The target was a bacterial ferrous iron transporter FeoA-like domain-containing protein.

Target sequence: MNPLTASILPLCQLPAGESGRIRELAGNPQFCQRVRELGFGESAVVRKIGGRGPFVCAVNGNRIALNHDAAMNIFVELLARRA

Starting nanobody (VHH), numbered sequentially along the chain: QVQLQESGGGLVQAGGSLRLSCAASGNTSGIQVTGWYRQAPGKERELVASIFKSGSTVYADSVKGRFTISRDNAKNTVYLQMNSLKPEDTAVYYCAAIAIFPASGGGSSQELSMYWGQGTQVTVSS

All structures and binding outcomes described here came from computation, and none was measured.

Once V33L/L112P was made in the starting nanobody, the predicted interaction with the target stayed about the same. In CDR1, Leu33 lay against the target's Ile8 and Phe75, as valine had. In CDR3, Pro112 kept leucine's contacts with the target's Pro10 and Met72, reached Cys12 and formed a backbone hydrogen bond to Gln13. The binder's Glu111 also gained a hydrogen bond to the target's His68. These additions brought no net benefit, and the starting design remained the current lead.

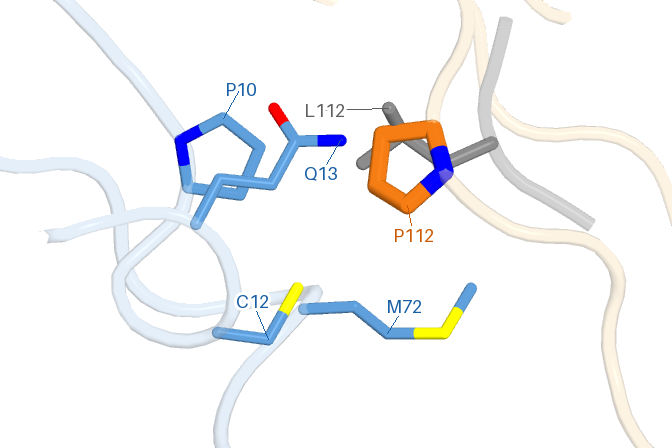
L112P beside the target's Pro10, Cys12, Gln13 and Met72, with the old side chain in gray, the new one in orange and target residues in blue. These views use one predicted model apiece and draw its polar contacts as dashes; the text goes by what most predictions agree on, which may be fewer bonds.

With I98F/G107Y introduced, the predicted verdict for binding was improvement. Both positions lie in CDR3. Ile98 had touched only the target's Phe75, whereas Phe98 also reached Leu9 and Pro10, and the binder's Ile100 picked up the target's Asn73. Position 107 made no lasting contact as either glycine or tyrosine. A broad aromatic ring covering more of this hydrophobic patch was the likely explanation, though the mutations were not tested separately. This candidate became the current lead.

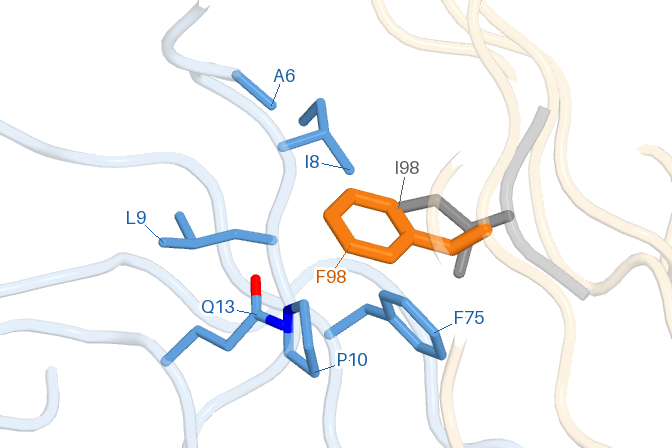
I98F with the target's Ile8, Leu9, Pro10, Gln13 and Phe75.

When introduced into the current lead, F98M/I100V severely impaired predicted binding, and no reliable complex emerged. Phe98 had covered the target's Leu9, Pro10 and Phe75, while Ile100, also in CDR3, had rested on Met72, Asn73 and Phe75. Trading a rigid ring for a flexible chain and shortening its neighbour may have loosened the packing around Phe75. The candidate was dropped.

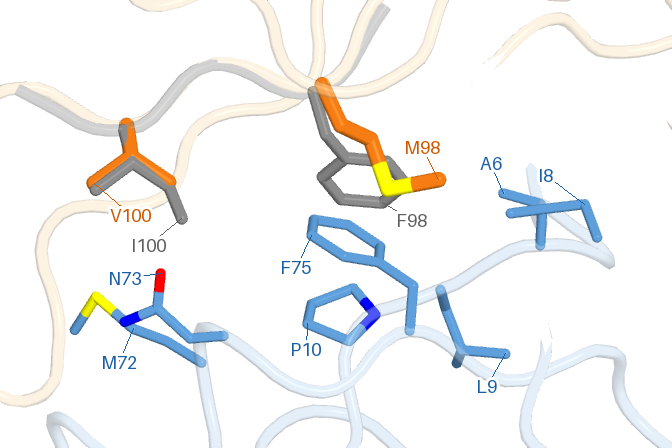
F98M/I100V laid onto the earlier pose, near the target's Leu9, Pro10, Met72, Asn73 and Phe75.

The modelled consequence of F52Y/F98V was greatly weakened binding, again without a trustworthy pose. In CDR2, Phe52 had sat against the target's Ile8, Arg23, Glu24 and Phe75, and tyrosine added a hydroxyl that would need room and a polar partner there. Valine at 98 was probably too short to span the patch that phenylalanine had covered. Either could have been responsible, and neither was kept.

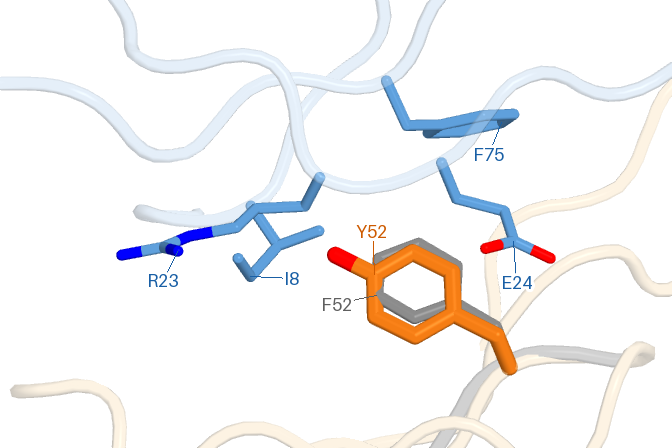
F52Y laid onto the earlier pose, with the target's Ile8, Arg23, Glu24 and Phe75.

Binding to the target after F52V/A103S was predicted to improve. Val52 retained the target's Ile8 and Glu24 but gave up Arg23 and Phe75, and CDR3 position 103 had no persistent contact before or after. The gains appeared in the binder's framework, where Tyr37 met the target's Leu4, and Glu44 and Glu46 met Pro3. The smaller side chain at 52 may have let the nanobody settle against the target's N-terminal loop, although an indirect effect of Ser103 could not be excluded. This became the current lead, in which Phe98 also touched the target's Gln13.

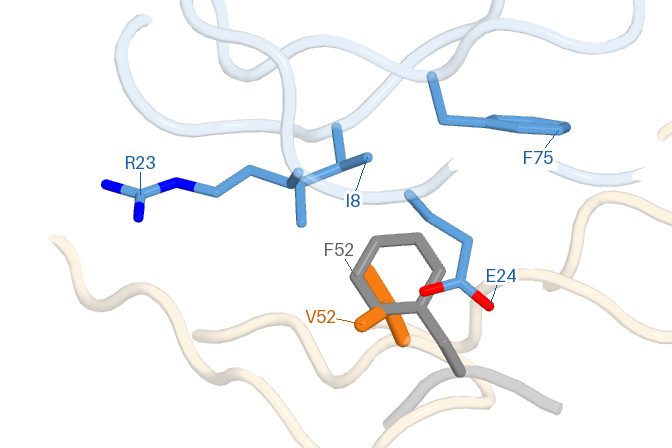
F52V with the target's Ile8, Arg23, Glu24 and Phe75.

Once K53R/F98I was made, the predicted interaction was undermined. CDR2 position 53 only grazed the target's Glu24, whether lysine or arginine. Ile98 held on to the target's Phe75 but lost Leu9, Pro10 and Gln13, and the binder's Gln32 came away from the target's Ala26. Since the change at 53 preserved both charge and contact, the missing ring was the more plausible cause. The lead was unchanged.

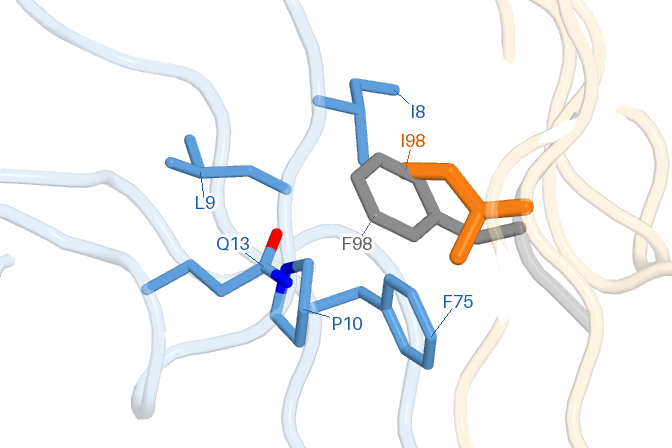
F98I with the target's Ile8, Leu9, Pro10, Gln13 and Phe75.

With S50D/L112P introduced, the computed verdict was a large impairment. Ser50 in CDR2 had rested on the target's Ile8, and Asp50 instead formed a salt bridge with Arg23. Pro112 again added the target's Cys12 and a backbone hydrogen bond to Gln13. However, the binder's Tyr37 left the target's Leu4, Glu46 left Pro3, and Leu47 lost its backbone hydrogen bond with Pro3. Because proline had been tolerated earlier, suspicion fell on the charge placed beside hydrophobic Ile8, though that comparison involved a different lead. Both mutations were discarded.

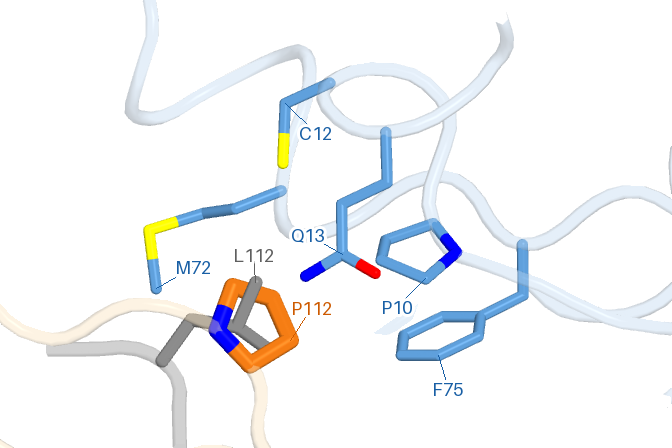
L112P with the target's Pro10, Cys12, Gln13, Met72 and Phe75.

When introduced into the current lead, S54Q/L112I sharply impaired modelled binding and left the pose uncertain. Ser54 in CDR2 had made hydrogen bonds to the target's Glu24, including one through the backbone, and the longer glutamine may not have fitted that close geometry. Isoleucine at 112 branches nearer the backbone than leucine, which might have disturbed the fit against the target's Pro10 and Met72. The candidate was set aside.

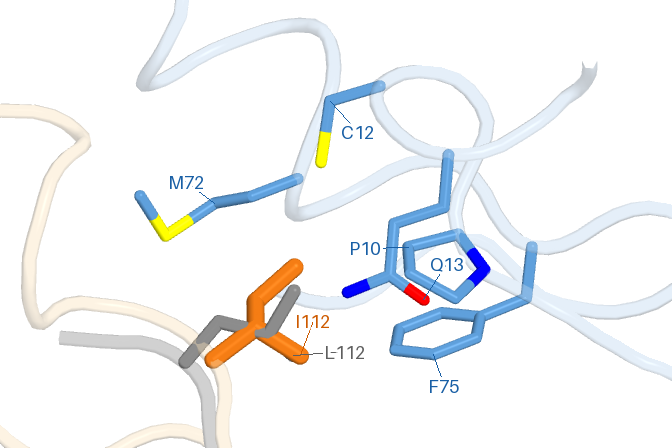
L112I laid onto the earlier pose, near the target's Pro10, Cys12, Gln13, Met72 and Phe75.

The predicted consequence of V52D/S54D was roughly preserved binding, but in a different pose. Val52 had contacted the target's Ile8 and Glu24, and Ser54 had bonded to Glu24. Now Asp52 lay against the target's Gln30 and formed a salt bridge with Arg34, which Asp54 only brushed. Repulsion from Glu24 may have pushed the acidic loop toward another partner, so the result did not show that aspartate suited the original site. The current lead was retained.

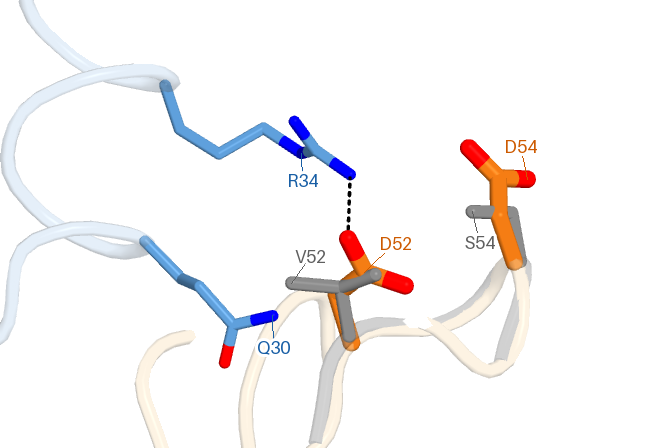
V52D/S54D with the target's Gln30 and Arg34, the old binder laid onto the new pose.

Predicted binding after I100P/Q110K was much reduced, with no dependable placement on the target. In CDR3, Ile100 had packed against the target's Asn73 and Phe75, and Gln110 had hydrogen-bonded to Asn73. Proline constrains the backbone and has less reach, while lysine replaces a neutral amide with a charge that cannot accept a hydrogen bond. Either might have unsettled this part of the loop, and neither was carried forward.

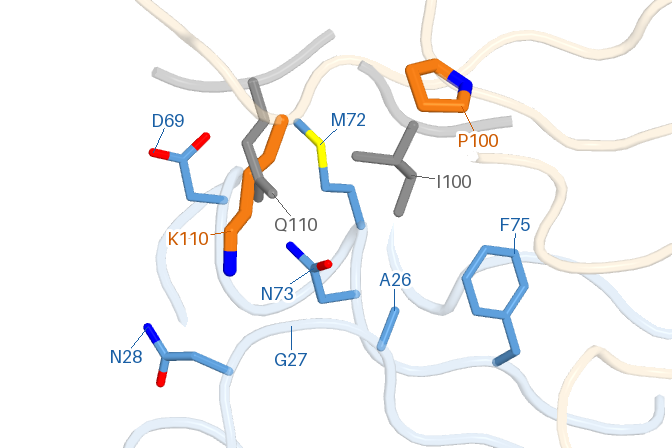
I100P/Q110K laid onto the earlier pose, near the target's Asp69, Met72, Asn73 and Phe75.

Once F98I/L112V was made, the modelled interaction was badly undermined. Ile98 kept only the target's Phe75, and Val112 kept only Met72, so both positions let go of Pro10. The binder's Tyr37 moved from the target's Leu4 to Ala6, and Glu46 and Leu47 lost their hold on Pro3. The decline exceeded that of K53R/F98I, suggesting that shortening residue 112 compounded the loss of the ring. The candidate was rejected.

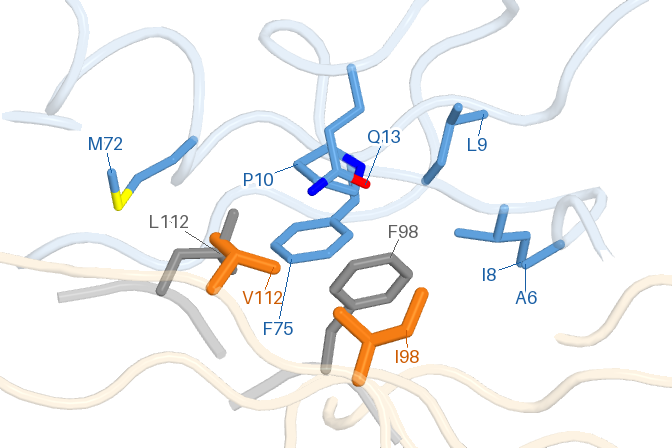
F98I/L112V with the target's Leu9, Pro10, Gln13, Met72 and Phe75.

With V58A/F98L introduced, the predicted verdict was strong impairment. Val58 in CDR2 had touched the target's Ala6, Ile8, Arg23 and Glu77, of which alanine retained Ile8 and Glu77. Leu98 made only glancing contact with the target's Ile8 and Pro10. The pose shifted, and the binder's Gln32, Tyr37 and Glu44 parted from the target's Ala26, Leu4 and Pro3, respectively. Removing bulk at separate sites probably left the nanobody poorly supported, and the lead stood.

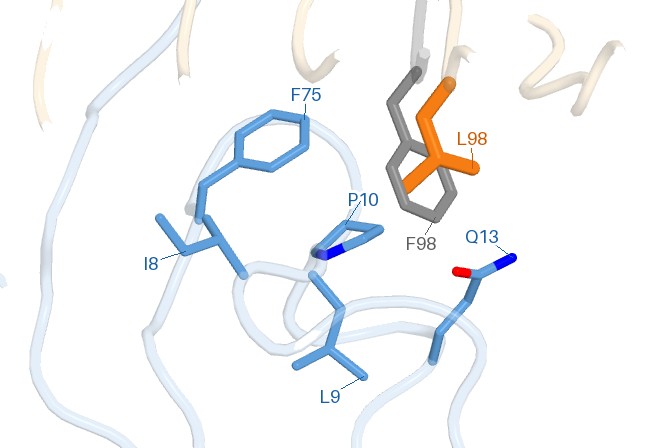
F98L with the target's Ile8, Leu9, Pro10, Gln13 and Phe75.

When introduced into the current lead, V58M/E111R greatly impaired computed binding. Met58 kept the target's Ile8, Arg23 and Glu77 but lost Ala6, while CDR3 position 111 only skimmed the target's Met72 with either charge. The binder's Tyr37, Glu44 and Glu46 lost their packing on the target's Pro3 and Leu4. The longer methionine may have held the framework away, but the contacts did not reveal what the charge reversal contributed. Neither mutation was adopted.

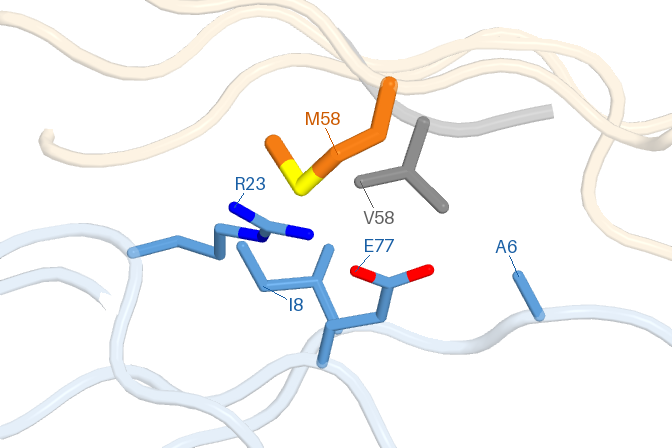
V58M with the target's Ala6, Ile8, Arg23 and Glu77.

The expected consequence of F98I/L112P was substantially weakened binding. Ile98 touched the target's Pro10 and Phe75 but no longer Leu9 or Gln13. Pro112 once more added the target's Cys12 and the backbone bond to Gln13, and the binder's Glu111 bonded to the target's His68. Meanwhile, the binder's Gln32 lost the target's Ala26, and Gln110 lost its hydrogen bond to Asn73. The new contacts apparently could not make up for these losses, and the lead was kept.

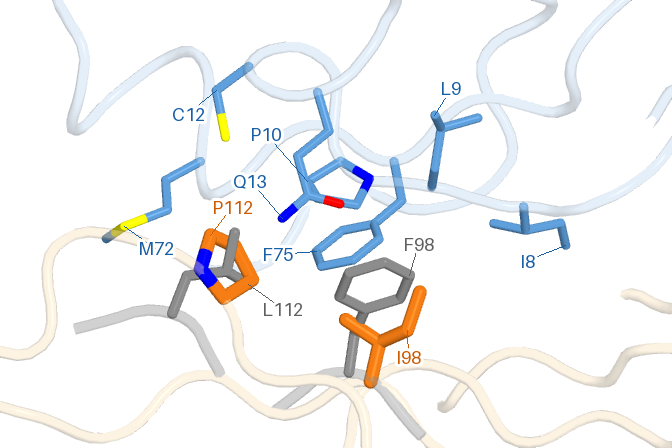
F98I/L112P with the target's Leu9, Pro10, Cys12, Gln13, Met72 and Phe75.

Binding to the target after V52M/K53F was predicted to fall steeply, and no convincing complex was found. Val52 had fitted against the target's Ile8 and Glu24, with Lys53 at the fringe of Glu24. Methionine may have fitted less well than compact valine, and phenylalanine removed a positive charge near an acidic residue. Without a pose, these explanations remained speculative. The candidate was dropped.

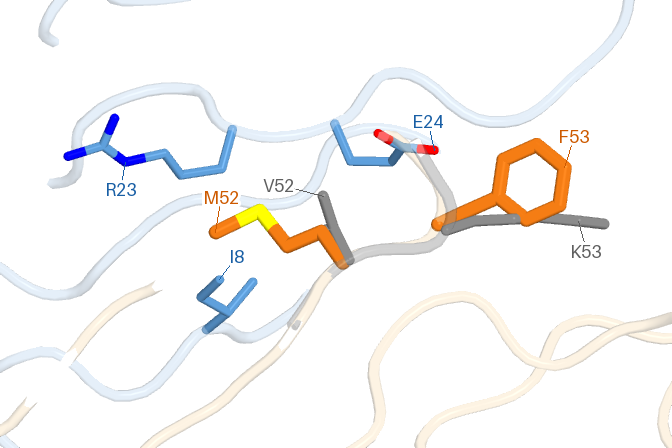
V52M/K53F laid onto the earlier pose, with the target's Ile8, Arg23 and Glu24.

Once Q32V/F98V was made, the predicted interaction was severely undermined, with no credible pose. Gln32 in CDR1 had lain against the target's Ala26 and Phe75, and Phe98 had stretched from Phe75 to Leu9, Pro10 and Gln13. Shortening both probably stripped much of the cover from Phe75. This candidate was also discarded.

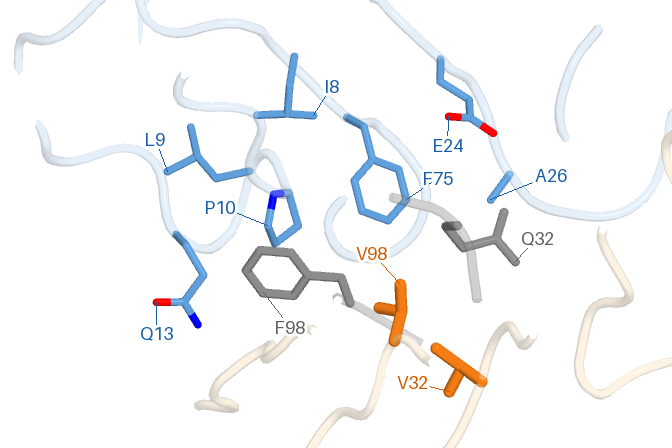
Q32V/F98V with the target's Leu9, Pro10, Gln13, Ala26 and Phe75.

The best design overall carried F52V/I98F/A103S/G107Y. It was predicted to bind far better than the starting nanobody, with a confidently modelled interface.

Final sequence: QVQLQESGGGLVQAGGSLRLSCAASGNTSGIQVTGWYRQAPGKERELVASIVKSGSTVYADSVKGRFTISRDNAKNTVYLQMNSLKPEDTAVYYCAAFAIFPSSGGYSSQELSMYWGQGTQVTVSS

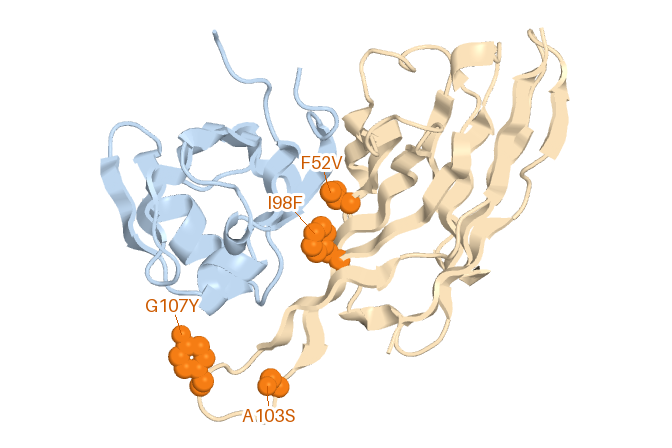
The final complex, with the target in pale blue, the binder in pale orange and side chains that differ from the start as orange spheres.

The predictions favored a binder that covered the target's hydrophobic strand surface at Ile8, Leu9, Pro10 and Phe75. The clearest preference was for phenylalanine at binder position 98, as every candidate that replaced it did worse, albeit always alongside another mutation. Gln32, Val33 and Ile100 completed the packing around Phe75, and Leu112 spanned the target's Pro10 and Met72. In CDR2, the favored arrangement placed compact, uncharged Ser50, Val52 and Val58 against the target's Ile8. Neutral polar side chains supplied hydrogen bonds, from the binder's Ser54, Ser108 and Gln110 to the target's Glu24, Asp69 and Asn73, respectively. Framework residues Tyr37, Glu44, Glu46 and Leu47 held the target's N-terminal segment, and contacts there were lost in several of the poorest candidates.

The predictions argued against aliphatic replacements for Phe98 and, less certainly because mutations came in pairs, against aspartate at 50, a longer residue at 54, a size change at 58, and valine or isoleucine at 112. An added salt bridge or hydrogen bond brought no predicted gain when the existing packing was given up.